# Nanobody substitutions against a GIY-YIG nuclease family protein

The target was a GIY-YIG nuclease family protein from Gammaproteobacteria, possibly a single domain of it.

Target sequence: MSDWFVYLIRTRAGSLYTGITRDVARRFGEHSNGGPKAAKALRGRGPLTLEFQQAVADKSQALKLELQIKKWPKARKEALIAGYIALPPAPPAPESA

Starting nanobody (VHH), numbered sequentially along the chain rather than by an antibody scheme: QVQLQESGGGLVQPGGSLRLSCAASGFTITSAAMSWVRQAPGEGREWVSAIYGSSGYTYYADSVKGRFTIARDNVKNTLYLLMDSLKSDDTAVYYCARREDLPGGRGFEVIWGQGTQVTVSS

Modelled complex:
Amino acid sequence: MSDWFVYLIRTRAGSLYTGITRDVARRFGEHSNGGPKAAKALRGRGPLTLEFQQAVADKSQALKLELQIKKWPKARKEALIAGYIALPPAPPAPESA
Amino acid sequence: QVQLQESGGGLVQPGGSLRLSCAASGFTITSAAMSWVRQAPGEGREWVSAIYGSSGYTYYADSVKGRFTIARDNVKNTLYLLMDSLKSDDTAVYYCARREDLPGGRGFEVIWGQGTQVTVSS
């Protein structure tokens, strides 16, 4: 099992980028360094700020949340960062020992 | 412990101004996202403004853009909401709020102040 995270990065101009990863510190460093591993949308947009990260149940939930959050109006992403709203809840997991 | 204490509310005429304060204790105000949230009688809560810890980025709801300014004084560890051109629709209890992340990214808690009443009435 791997831990997956949803995260949001703010650019110098104030825009928000949504991503997922197993390792937020590493991924944020890749974006901040601006090399070939950095997202195209973030290149040249530094300094970058990590505004939000949260562990999620698995990769499938991370991918679903990433797609949902990317479509949100900016105001809703800002509300998430501020703690006014939470990530949408995951579906109930089957009971198992 | 973490505490938030709002003050500065009151009765003001339309077009008037107020400055709300939120004194923070138990944490450094620049370490967290801070928000102002308001609730009018009989209505749900409305997120009004926020300032983010490390970036200092500010957010304003459309209903208050150009009229309200969020600011902080890091020496006094205090968050402010400067409200100008007040309208009757701004009448509400205003709460200061802080997002506190749980360890390991396992979620967060929101710490609320007690609120301060703003009434805009002629």

The site comprised the target helix around E78 to A82, the following loop carrying G83 and Y84, and neighbouring strands bearing R10, E51 and A55. Each structure and effect below came from computational modelling of the interface, not from measurement. Every mutant was compared with the baseline, the best design up to that point.

## R99->F

In CDR3, R99 hydrogen-bonded to the backbone of target I81 and lay against I81, A82 and G83. Phenylalanine was predicted to be damaging, and the mutant could not be placed reliably on the target. Its ring cannot donate that hydrogen bond, which may explain the loss.

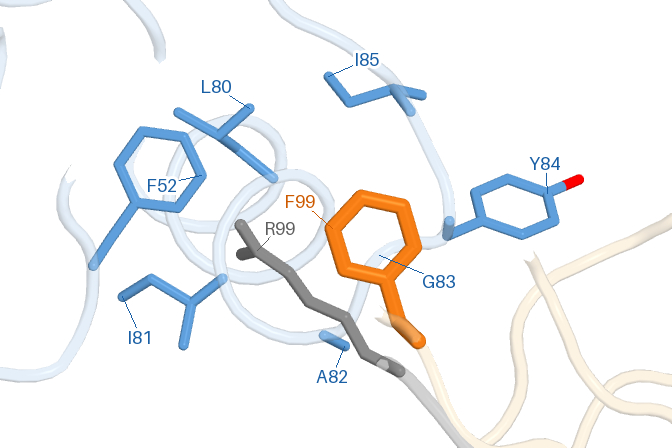
R99->F overlaid on the baseline pose near target I81, A82 and G83, with the old side chain gray, the new one orange and target residues blue. Only one of the repeated predictions is pictured each time, with dashes for its possible hydrogen bonds; the description keeps to bonds found in a majority of the models.

## Y57->F/F108->R

Y57 in CDR2 rested on target R10 and G14, while F108 in CDR3 covered target G83 and A86. The pair was expected to reduce affinity and left the binding geometry uncertain. Either removing a hydroxyl or bringing a charge to an uncharged loop could have been responsible.

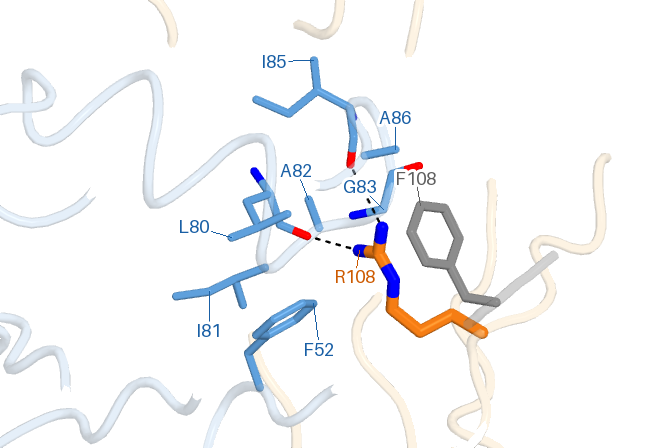
F108->R beside target F52, G83, I85 and A86.

## A33->I/A50->F/F108->T

A33 in CDR1 grazed target I81 and A82, A50 in CDR2 grazed target A82, and F108 lay on target G83 and A86. The prediction was damaging, with no dependable pose. Larger residues may have crowded the helix, or threonine may have covered too little of the loop.

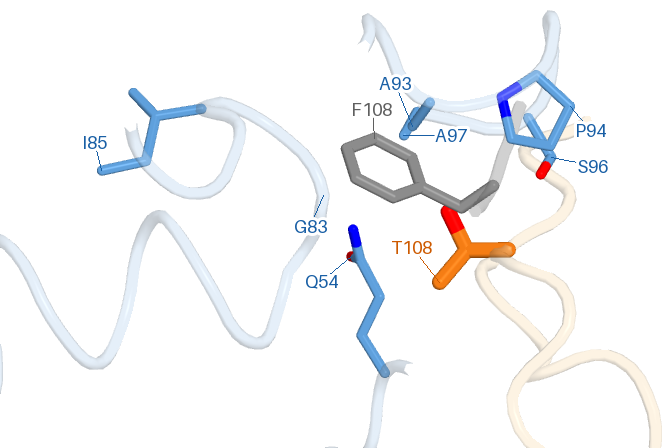
F108->T with target Q54, G83 and I85.

## S54->H/Y57->L/R99->W

S54 in CDR2 lightly touched target T49 and E51, Y57 met target R10 and G14, and R99 bonded to the target I81 backbone. Lower affinity was expected, and the complex was poorly defined. Losing the arginine was a plausible cause, though the other substitutions could also have contributed.

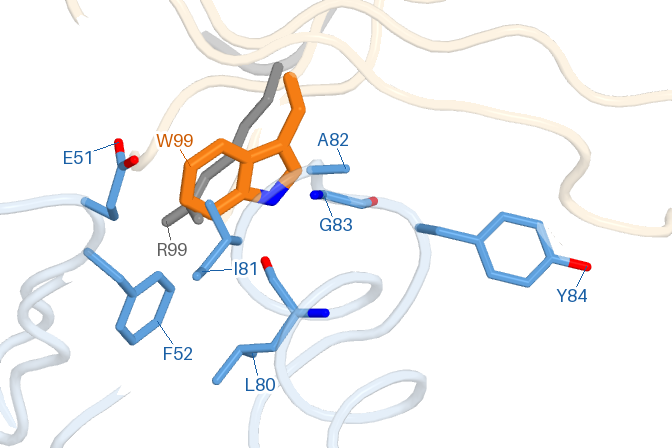
R99->W overlaid on the baseline pose near target E51, I81 and G83.

## Y57->M

The Y57 ring lay against target R10 and G14. Methionine alone was predicted to be damaging, and its contacts could not be established. A flexible chain probably replaced the flat ring poorly, since aromatic faces pack well against arginine.

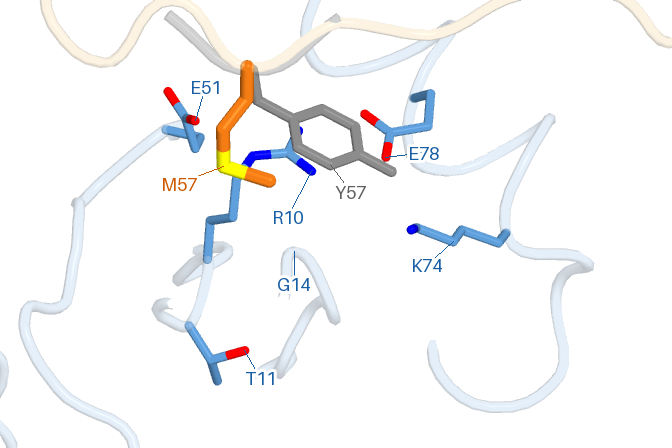
Y57->M overlaid on the baseline pose near target R10, G14 and K74.

## Y52->Q/R99->Y

Y52 in CDR2 contacted target R10, E78, I81 and A82, hydrogen-bonding to both the side chain and backbone of E78. R99 held the target I81 backbone. Replacing both was expected to reduce affinity. No reliable pose emerged, perhaps because two anchors on the same helix changed at once.

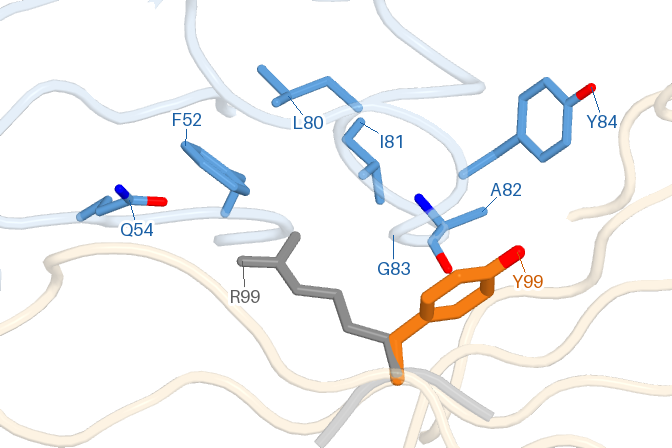
R99->Y overlaid on the baseline pose near target I81, A82 and G83.

## Y57->E

Glutamate replaced the tyrosine that contacted target R10 and G14. This substitution was predicted to be damaging and left the placement unresolved. A possible charge pair with the arginine apparently could not make up for the ring.

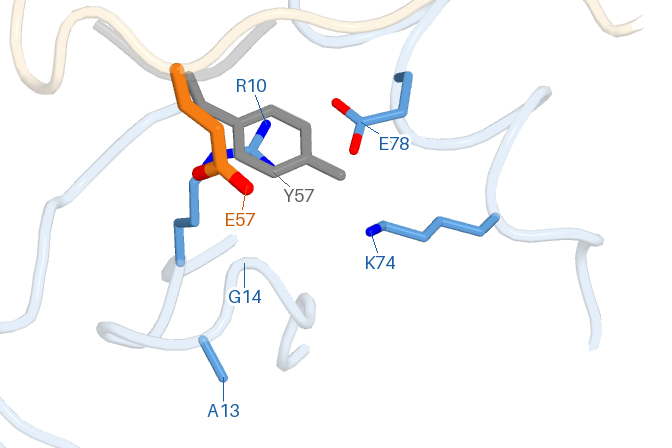
Y57->E overlaid on the baseline pose near target R10, K74 and E78.

## S55->Y

S55 in CDR2 sat against target T49 and hydrogen-bonded to target E51. With tyrosine, affinity was expected to fall, and no trustworthy complex resulted. The ring was probably too large for a place where serine's hydroxyl already reached the strand.

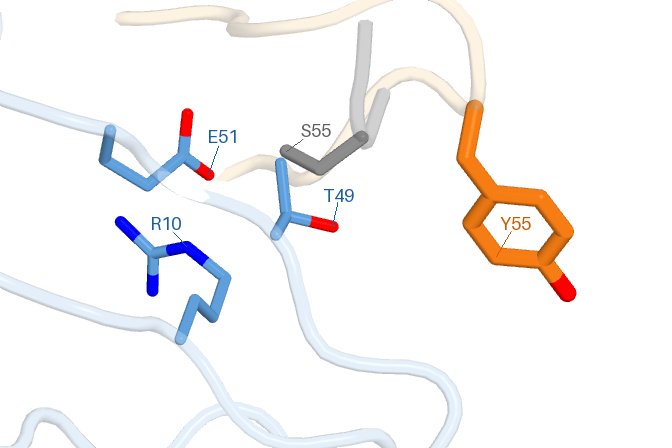
S55->Y overlaid on the baseline pose near target R10, T49 and E51.

## T30->I/F108->Y

T30 in CDR1 had no consistent target contact, and F108 covered target G83 and A86. The pair was predicted to be tolerated, with essentially no change, so the starting design remained the baseline. I30 made no steady contact either. Y108 met target F52 and G83 and hydrogen-bonded to the I85 backbone, showing that an added bond need not bring a net gain.

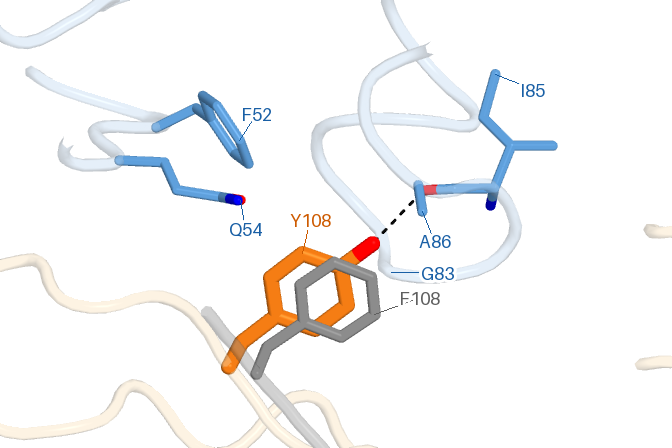
F108->Y with target F52, G83 and I85.

## I29->G/S31->V/F108->Y

Neither I29 nor S31 in CDR1 steadily touched the target, whereas F108 lay on target G83 and A86. Together, these substitutions were predicted to be strongly advantageous, and the mutant became the baseline.

Y108 packed against target F52, and the backbone hydrogen bond with target A55 moved from binder G105 to R106. G29 and V31 formed no lasting contacts. Since tyrosine had brought no gain alongside T30->I, the CDR1 changes may have helped indirectly through loop shape, but the contacts did not explain the size of the effect.

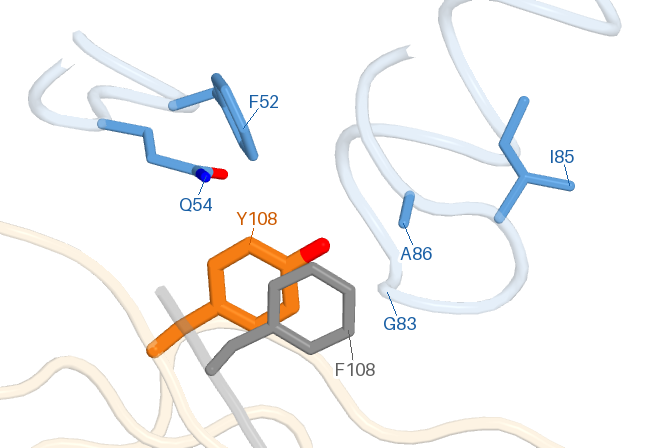
F108->Y with target F52, Q54 and G83.

## S55->N/Y108->D

S55 contacted target T49 and bonded to E51, while Y108 leaned on target F52. A large reduction in affinity was expected, and the pose became uncertain. Aspartate probably suited the phenyl ring poorly, and asparagine may have disturbed the short hydrogen-bonding geometry.

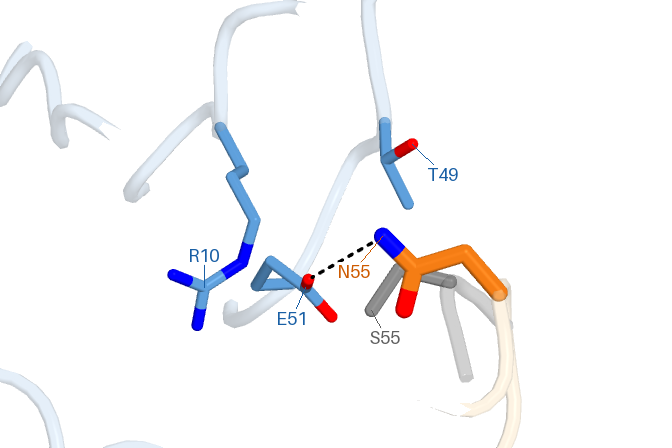
S55->N with target R10, T49 and E51.

## T58->K/Y108->M/E109->K

T58 in CDR2 and E109 in CDR3 lacked steady contacts, and Y108 touched target F52. The combination was predicted to be damaging. M108 met target G83 instead, neither lysine engaged the target, and the backbone bond to target A55 reverted from binder R106 to G105. Lost aromatic packing or the added positive charge could have mattered.

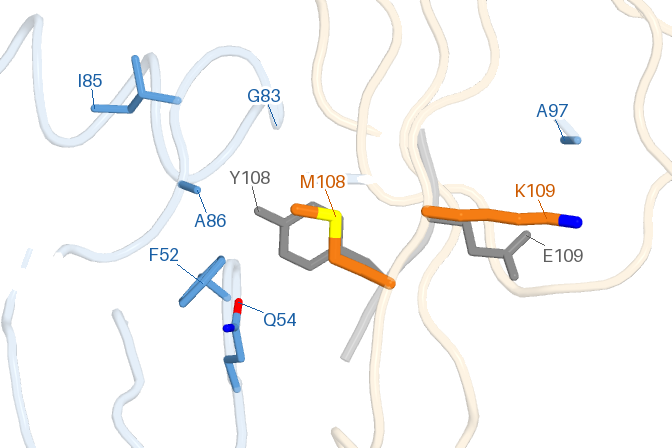
Y108->M/E109->K with target F52, Q54 and G83.

## G53->L

G53 in CDR2 made no persistent target contact. Leucine was expected to enhance affinity and was carried forward. It had no persistent contact either, but neighbouring binder Y52 gained packing on target E51, while binder R99 lost its packing on target G83. The benefit was probably indirect, perhaps from restricting a flexible loop.

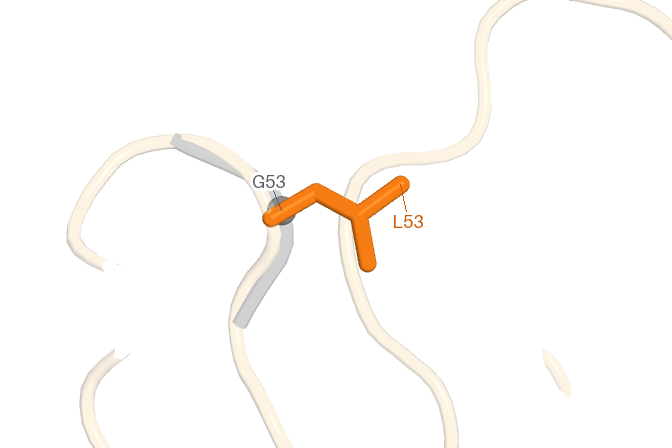
G53->L, with no target residue near enough to be drawn.

## S54->T/R99->W

S54 brushed target T49, L50 and E51. By now R99 hydrogen-bonded to the backbones of target E51 and I81 and rested on A82. The mutant was predicted to be severely damaging and had no dependable placement. Tryptophan probably could not bridge strand and helix as arginine did, although the effect of threonine was not isolated.

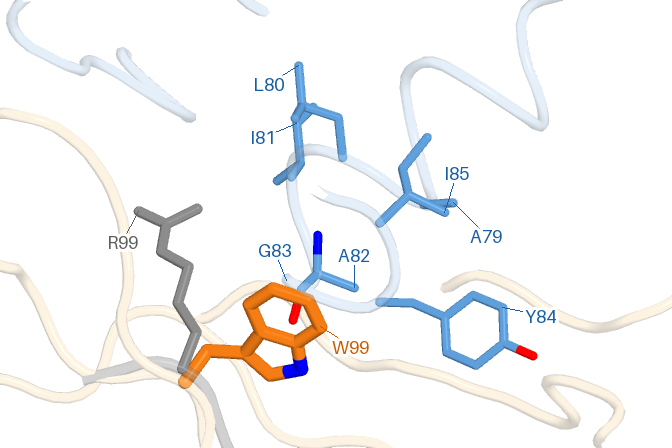
R99->W overlaid on the baseline pose near target I81, A82 and G83.

## Y52->W/G105->A

Y52 contacted target R10, E51, E78, I81 and A82, with hydrogen bonds to E78. G105 in CDR3 only skimmed target F5 and Q53 to A55. This pair was predicted to be advantageous and became the baseline.

W52 gave up target R10 and the E78 bonds, but kept the other packing and bonded to the target I81 backbone. A105 packed on target F5 and Q53 and took over the A55 backbone bond from binder R106. Binder Y57 gained contact with target G14, and binder R99 and Y108 with target G83, while binder A33 lost target A82. The broader ring, the added methyl or both may have improved the fit.

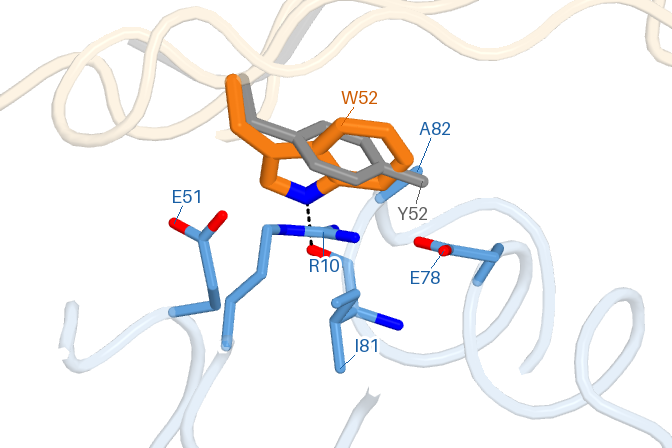
Y52->W with target E51, E78, I81 and A82.

## Y57->T/Y108->H

Y57 lay on target R10 and G14 and hydrogen-bonded to K74, while Y108 covered target F52 and G83. Affinity was expected to drop sharply, and the baseline was kept. The new contacts were unresolved, but the smaller side chains probably lacked the reach and surface of the tyrosines.

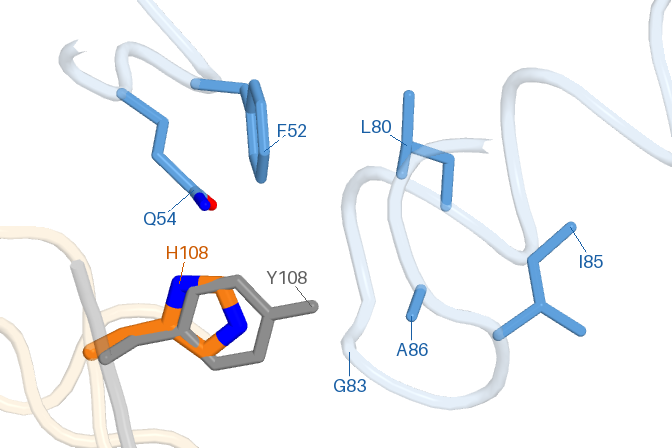
Y108->H overlaid on the baseline pose near target F52, G83 and I85.

## Final design: I29->G/S31->V/Y52->W/G53->L/G105->A/F108->Y

The best design had a confidently modelled interface and was predicted to bind far better than the starting nanobody.

Final sequence: QVQLQESGGGLVQPGGSLRLSCAASGFTGTVAAMSWVRQAPGEGREWVSAIWLSSGYTYYADSVKGRFTIARDNVKNTLYLLMDSLKSDDTAVYYCARREDLPGARGYEVIWGQGTQVTVSS

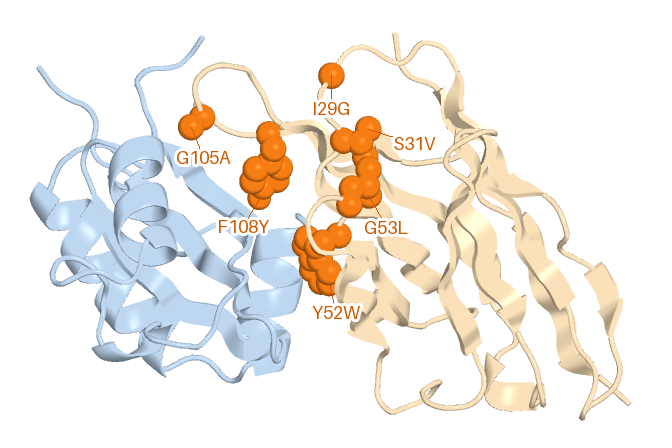
The final complex, with the target pale blue, the binder pale orange and side chains that differ from the start as orange spheres.

The predictions favored aromatic packing combined with hydrogen bonds to the target backbone. In the binder, this meant W52 on the helix, Y57 against target R10 and K74, Y108 against target F52 and G83, and R99 bridging the target E51 and I81 backbones. Small residues suited the strands, with binder S55 beside target E51 and binder A105 beside target A55. Framework residues V37, R45, W47 and W112 surrounded target Y84 but were never varied.

The predictions also favored leucine at binder position 53 and, together with Y108, the G29 and V31 pair, so positions without steady contacts deserved attention. They disfavored every mutant that replaced S55, Y57 or R99, and every one with something other than phenylalanine or tyrosine at 108, although those substitutions at 108 always came with others.